Notes on an antibody Fv against a DUF4326 domain-containing protein

Target, a DUF4326 domain-containing protein from Alphaproteobacteria: MTPSPNTGLNDGVLEKPRRVQLSRRKGWRMPENTVSVARPNRFGNPYPIGREGPLERVASDAEGAVGFFRAMMGDPELRAEAGYPDLEIIARELRGKNLACWCRLGDWCHADVLLELANTPKGTPHEEC

Starting Fv, with the heavy and light chains each numbered sequentially: VH: EVQLVESGGGLIQPGGSLRLSCAASGLILKRVDMSWVRQAPGKGLEWVSVIFASGETLYADSVKGRFTISRDNSKNTLYLQMNSLRAEDTAVYYCARLAGERDSWGQGTLVTVSS VL: DIQMTQSPSSLSASVGDRVTITCQASQDISYALNWYQQKPGKAPKLLIYDADRLKTGVPSRFSGSGSGTDFTFTISSLQPEDIATYYCQQDYNYPYTFGQGTRLEIK

The two are predicted to dock like this:
């Protein structure tokens, strides 16, 4: 008789972590097993639309802002300069958790990059999409 | 090597204004988040304000509406404009980069608000 | 706001002793907990960040542990130069908040 593992995933062990849209609507509550990654949280995107990003470039839309975020996450020096948590911290704190941000669920959001980075297993097993 | 040097502290009467400066070297201020942290004499530490690399700002409730954090990127200098000063604002004010492995603090500058 | 409560407020120990200071957060802050040392007349110096990461250049006798709401700072063998006030600080959410401090003295 083996104990059943419970990882604390969304309402069940089979659901993947997902994006959640934050709301200011009266009565709205953060779902269980959910962490905000919206600014000014430590996991926010340091490169908002209209602000200077890497190489002194400015993102004109959400896709560009996410592109800057992805470039930072792929470059340890840019990540350290931004003061952004490293990949080990991202995994330790965000793995298996839903990630909440203000972005509409169908729009570009750095939360998708964080979901990818936090939940990618080492030595990828027999996973099929 | 990162160096942060605060200046502009002094004695001021309640209701007065004062501007603190923090000159930075070995660190490009426009690329990092910078904070002011204060410590009343014999007391603990209190975060006051942050300016993000993006230029966005946040303030502790105790200073909101009275203090303004800013920077001059051409001079690589951080500022704290303090208006409507009160006795409870008496403290050593530190500029700091609160950034884990890259954490850095200045030596502090004393502000005394006394009638 | 997230309140940080340190214990004890002060303590006295002998050189070579193991010293333990605790910090409790008013809510779950994951691993977002830092430990600072402050000597009289000096700026705070970061020793431990992200609960258990030793900052480069900090002696290995200093360590941290914990997650969620309960955190521990340990000096494995107290040295004379460790006389200071120690603060925990959370960076989970703004406003960042500090514990009230623990004054450490040598007997």
């Amino acid at each position: 008789m083996t104990p059943s593992p419970n990882t604390g995933l969304n309402d069940g062990v089979l659901e993947k972590p997902r994006r959640v849209q934050l709301s200011r609507r009266k009565g709205w509550r953060m779902p269980e097993n959910t962490v905000s990654v919206a600014r000014p949280n430590r996991f926010g995107n340091p490169y908002p639309i209209g602000r200077e990003g890497p190489l002194e470039r400015v993102a004109s839309d959400a896709e560009g802002a996410v592109g800057f975020f992805r470039a930072m996450m792929g470059d340890p020096e840019l990540r350290a300069e931004a003061g952004y948590p490293d990949l080990e911290i991202i995994a330790r704190e965000l793995r298996g958790k839903n990630l909440a941000c203000w972005c509409r669920l169908g729009d570009w959001c750095h939360a998708d990059v964080l979901l990818e980075l936090a939940n990618t297993p080492k030595g990828t097993p027999h996973e099929e999409c | 090597e990162v160096q942060l040097v605060e200046s502009g502290g002094g004695l001021i009467q309640p209701g007065g204004s004062l501007r603190l400066s923090c000159a930075a070297s070995g660190l490009i201020l426009k690329r990092v988040d910078m904070s002011w942290v204060r410590q009343a004499p014999g007391k603990g530490l209190e975060w006051v304000s942050v300016i993000f690399a993006s230029g966005e700002t946040l303030y502790a409730d105790s200073v909101k509406g009275r203090f303004t954090i800013s920077r001059d990127n051409s001079k690589n200098t951080l500022y704290l404009q303090m208006n409507s000063l009160r006795a409870e604002d008496t403290a050593v004010y530190y500029c700091a980069r609160l950034a884990g492995e890259r954490d850095s603090w200045g030596q502090g500058t004393l502000v005394t608000v006394s009638s | 706001d997230i309140q940080m409560t340190q214990s004890p407020s002060s303590l006295s120990a002998s050189v070579g002793d193991r010293v333990t200071i605790t910090c409790q957060a008013s809510q779950d802050i994951s691993y977002a907990l830092n430990w600072y040392q402050q000597k009289p007349g000096k700026a705070p110096k970061l020793l431990i960040y992200d609960a258990d990461r030793l900052k480069t250049g900090v002696p290995s006798r200093f360590s941290g542990s914990g997650s969620g709401t309960d955190f521990t700072f340990t000096i494995s063998s107290l040295q004379p130069e460790d006389i200071a006030t120690y603060y925990c600080q959370q960076d989970y959410n703004y406003p960042y908040t500090f514990g009230q401090g623990t004054r450490l003295e040598i007997k």

Every structure and outcome here was computed, not measured in an assay.

Trial 1. Light D50E lengthened an acidic side chain in CDR-L2. Asp50 had formed a salt bridge with target Arg42, rested against Ile89 and made a backbone hydrogen bond to Arg92, with the like-charged Glu93 nearby. The variant was predicted to bind tighter than the starting design. Glu50 kept all of this and added a salt bridge to target Arg92, probably because the extra methylene let its carboxylate reach both arginines. The variant became the template, the best design so far and the basis for further replacements.

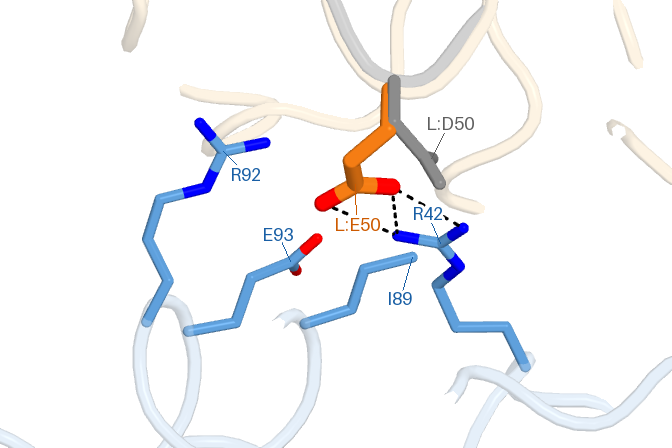
Light D50E, with the old side chain in gray, the new one in orange, and target Arg42, Ile89, Arg92 and Glu93 in blue. The close-ups each come from a single predicted structure, whose polar contacts are dashed; the text follows the consensus of the predictions, so the two can differ.

Trial 2. Heavy K30A shortened a CDR-H1 lysine that had paired with Glu52 and Glu56 in a target loop and lain against the latter. The resulting Fv was expected to bind far less avidly than the template. Ala30 had no lasting contact with the target. Elsewhere, heavy Ser54 gained a hydrogen bond to target Arg39 and heavy Arg102 settled against target Ala80, but these apparently could not make up for the lost salt bridges. Lys30 was kept.

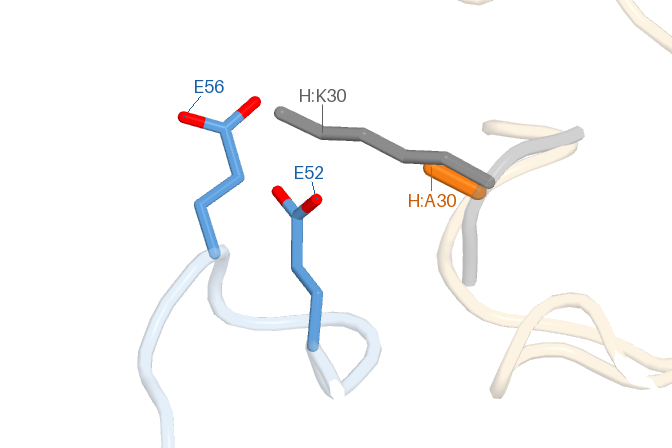
Heavy K30A beside target Glu52 and Glu56.

Trial 3. Light R53K exchanged one basic residue for another in CDR-L2. Arg53 had formed salt bridges with target Asp86 and Glu88 and touched Ile89, close to the positive Arg92. Lysine gave a weaker predicted hit than the template. It held on to target Glu88 and Ile89 and no longer crowded Arg92, but lost Asp86. Arginine's broad guanidinium group likely spanned the two acids better than a single amine could, and Arg53 stayed.

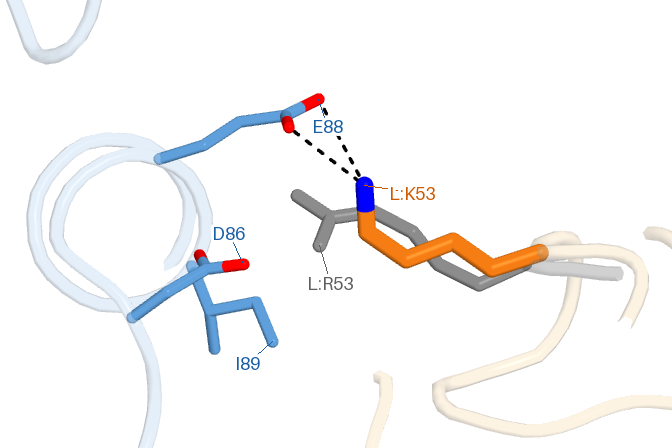
Light R53K with target Asp86, Glu88 and Ile89.

Trial 4. Heavy R102H replaced a CDR-H3 arginine that had only grazed Ala80, in a target helix. The modelled grip on the target tightened relative to the template. His102 made a firmer contact with that alanine, which suggested that a compact, mostly neutral ring suited the small nonpolar surface better than a long charged chain. The replacement joined light D50E in the template.

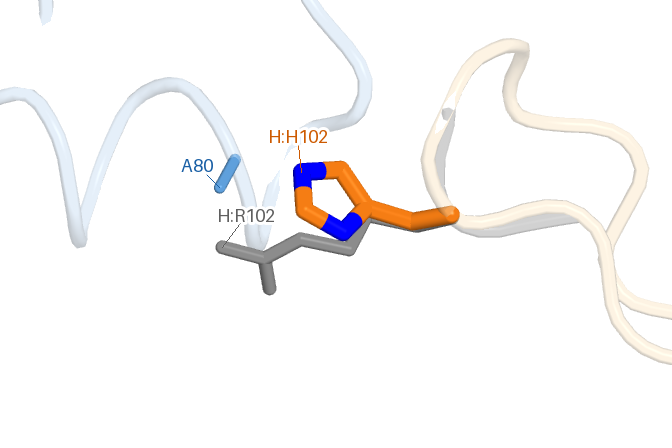
Heavy R102H next to target Ala80.

Trial 5. Light E50M put a flexible nonpolar side chain in place of the glutamate that bridged target Arg42 and Arg92 and touched Ile89. The modelled complex suggested much looser binding than the template's. The variant could not be placed reliably on the target, so its contacts were unknown. Methionine offered similar reach without the charge, which pointed to the loss of the salt bridges as the cause. The template was unchanged.

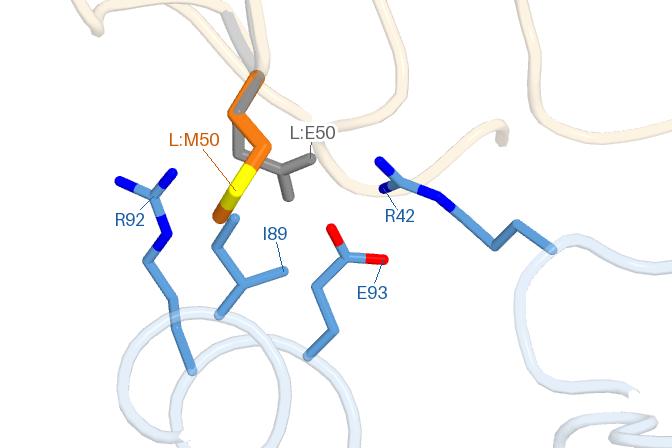
Light E50M laid onto the template's pose, with target Arg42, Ile89, Arg92 and Glu93.

Trial 6. Light E50V placed a short, branched side chain at the same site, where glutamate had paired with the two target arginines. In the prediction, it appeared to impair binding severely compared with the template. No dependable binding arrangement emerged. Valine had neither the charge nor the polar atoms to engage an arginine, a plausible reason for the drop, and Glu50 remained.

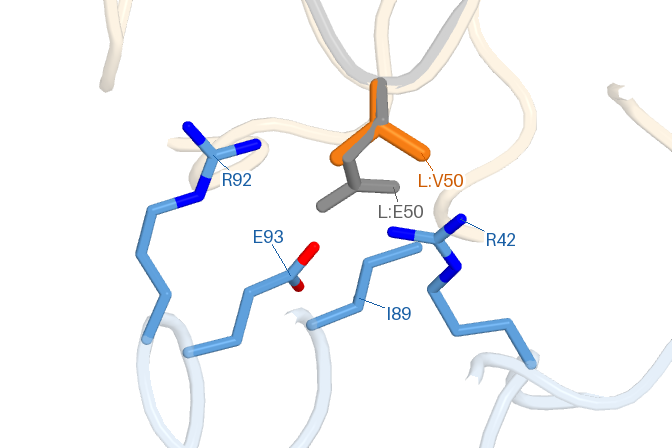
Light E50V overlaid on the template's pose, near target Arg42, Ile89, Arg92 and Glu93.

Trial 7. Heavy R31I changed a CDR-H1 arginine that had lain along Glu81, in a target helix, and formed a salt bridge with it. Against the template, the variant was predicted to bind far more weakly. Its position on the target was uncertain. A branched hydrocarbon was presumably a poor partner for the glutamate, though the trial did not separate the loss of charge from the change of shape. Arg31 was retained.

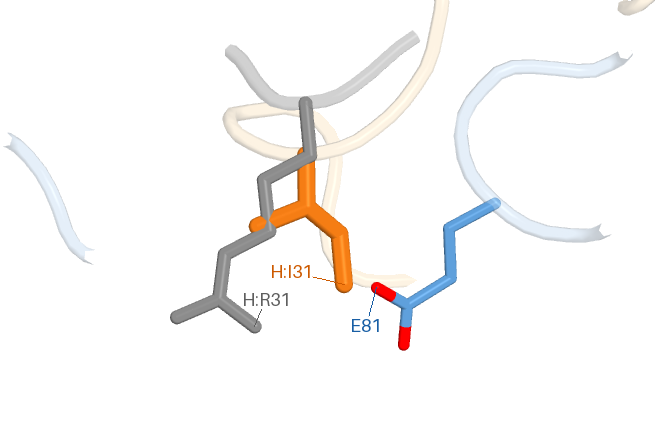
Heavy R31I with target Glu81.

Trial 8. Heavy E56Y put an aromatic ring in CDR-H2, where glutamate had formed a salt bridge with Arg39 in a target loop. This Fv was expected to bind much less avidly than the template. Tyr56 found no stable partner, and the salt bridge between light Asp91 and target Arg42 also disappeared. The heavy-chain acid may therefore have helped seat this loop against both chains. The replacement was dropped.

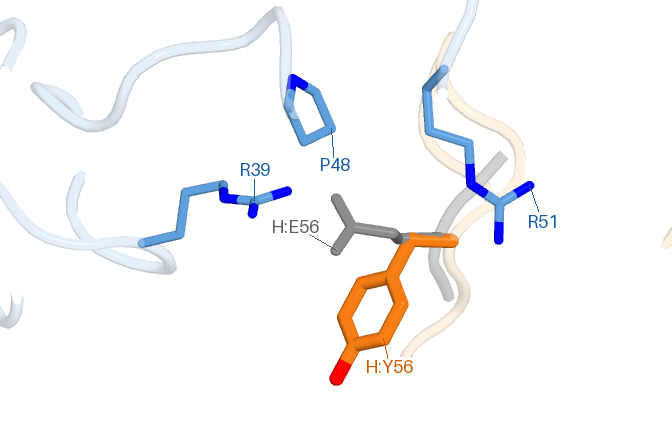
Heavy E56Y among target Arg39, Pro48 and Arg51.

Trial 9. Light Y31D swapped a CDR-L1 tyrosine for a small acid. The ring had rested on Arg92 and Glu93 in a target helix. The variant was a far weaker computed hit than the template, and its binding geometry was unresolved. Aspartate probably gave up the ring's broad contact while bringing a negative charge near target Glu93. Tyr31 stayed.

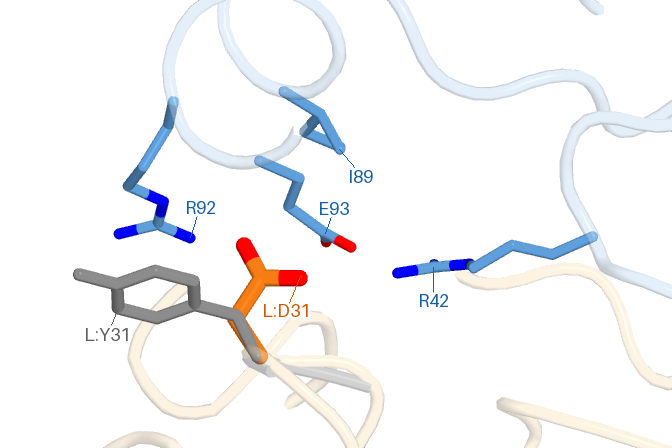
Light Y31D laid onto the template's pose, with target Arg42, Ile89, Arg92 and Glu93.

Trial 10. Light R53N substituted a short neutral amide for the arginine that engaged target Asp86, Glu88 and Ile89. The predicted grip loosened sharply from that of the template, and the complex was too uncertain for contacts to be read. Together with the milder loss for lysine, this suggested that a long, positive side chain mattered most here and that the guanidinium group added a further benefit. The template kept Arg53.

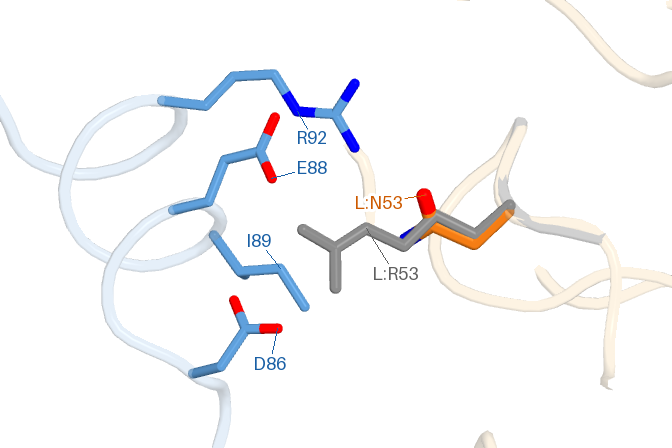
Light R53N overlaid on the template's pose, beside target Asp86, Glu88, Ile89 and Arg92.

Trial 11. Light E50Y set a large polar aromatic where glutamate had linked target Arg42 and Arg92. The modelled complex pointed to looser binding than the template's. Tyr50 lay against target Ile89 and Arg92 and hydrogen-bonded to Glu93, but made neither salt bridge. Light Tyr31 also lost contact with target Glu93, and light Ala32 and Asp91 both lost target Arg42. The ring's own contacts may explain why it cost less than methionine or valine, although it lacked the charge and seemed to disturb its neighbours. Glu50 was kept.

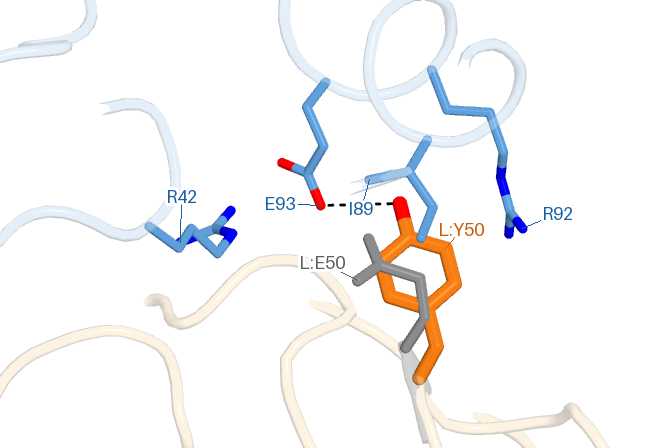
Light E50Y with target Arg42, Ile89, Arg92 and Glu93.

Trial 12. Light D52W introduced an indole in CDR-L2 in place of an aspartate that had formed a salt bridge with target Arg92. It appeared to impair predicted binding greatly relative to the template. No trustworthy placement of the Fv was found. The missing charge, the added bulk or both could have been responsible, and Asp52 remained.

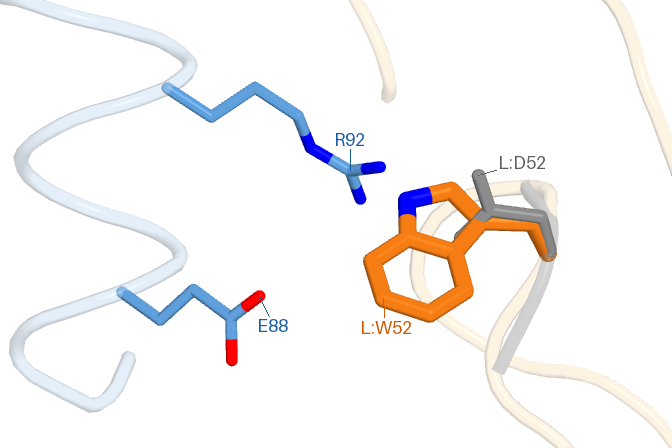
Light D52W laid onto the template's pose, near target Glu88 and Arg92.

Trial 13. Heavy G100Y added an aromatic side chain at a CDR-H3 glycine that had made no consistent contact with the target. The variant was predicted to bind tighter than the template. Tyr100 hydrogen-bonded to target Arg42, and light Tyr94 gained a backbone-to-backbone hydrogen bond with target Pro40. The tyrosine probably reached across unused space and steadied this loop without sacrificing an existing interaction. The replacement was carried into the template.

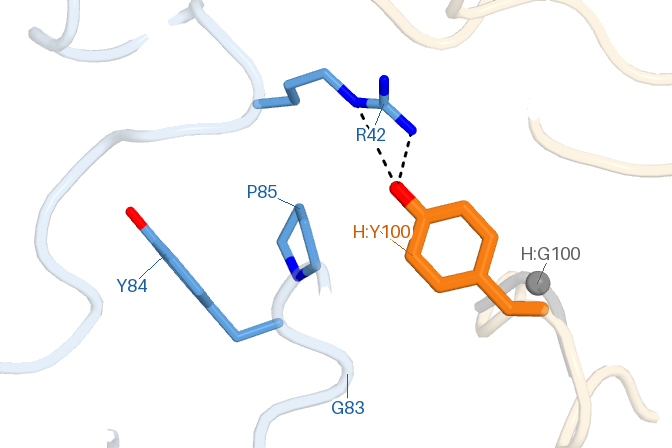
Heavy G100Y with target Arg42, Gly83, Tyr84 and Pro85.

Trial 14. Light A32W enlarged a CDR-L1 alanine that had sat against target Arg42. The Fv was expected to bind far less avidly than the template, and it settled into no well-defined position. Since a methyl group already reached the target here, there was likely no room for an indole. Ala32 was retained.

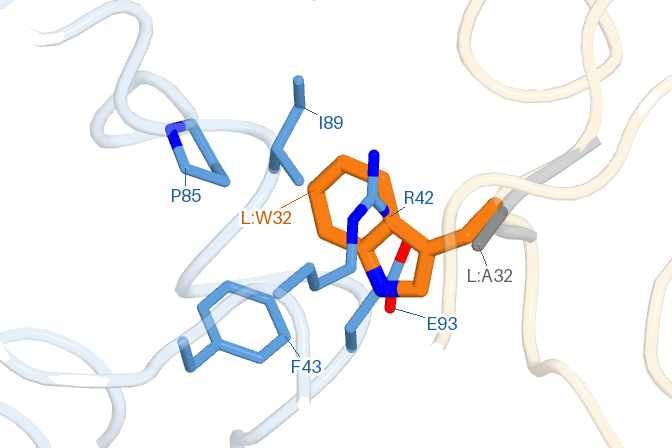
Light A32W overlaid on the template's pose, among target Arg42, Phe43, Pro85, Ile89 and Glu93.

The best design overall carried light D50E, heavy R102H and heavy G100Y. It was predicted to bind far better than the starting Fv, and its interface was modelled with confidence.

Final Fv: VH: EVQLVESGGGLIQPGGSLRLSCAASGLILKRVDMSWVRQAPGKGLEWVSVIFASGETLYADSVKGRFTISRDNSKNTLYLQMNSLRAEDTAVYYCARLAYEHDSWGQGTLVTVSS VL: DIQMTQSPSSLSASVGDRVTITCQASQDISYALNWYQQKPGKAPKLLIYEADRLKTGVPSRFSGSGSGTDFTFTISSLQPEDIATYYCQQDYNYPYTFGQGTRLEIK

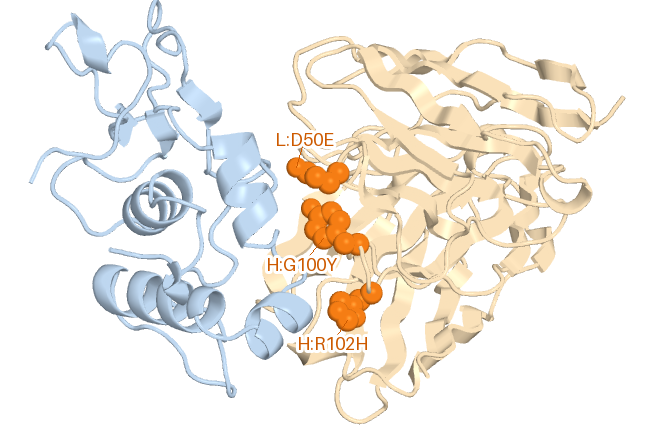
The whole final complex, with the target in pale blue, the Fv in pale orange, and the side chains of light Glu50, heavy Tyr100 and heavy His102 as orange spheres.

The predictions favored a binder that matched the target's charges patch by patch. Target Arg42 and Arg92 were central, held by light Glu50 between them, light Asp91 on Arg42 and light Asp52 on Arg92. At light position 50, glutamate did better than aspartate, and every neutral residue tried fell short of glutamate. Target Arg39 likewise favored an acid at heavy position 56. The acidic patches favored long basic side chains: heavy Lys30 for target Glu56, light Arg53 rather than lysine for target Asp86 and Glu88, and heavy Arg31 for target Glu81, although that last pair touched without a salt bridge in the final model.

Around these charges, the predictions favored an aromatic ring at light position 31, a small residue at light 32, a compact ring at heavy 102 against target Ala80, and a tyrosine at heavy 100 to hydrogen-bond with target Arg42. Gains came from extending an existing acid and from CDR-H3 positions that had made little or no contact. The changes to avoid were neutralizing a salt-bridging residue, trading the ring of light Tyr31 for an acid, and adding bulk where the light chain already met target Arg42 and Arg92.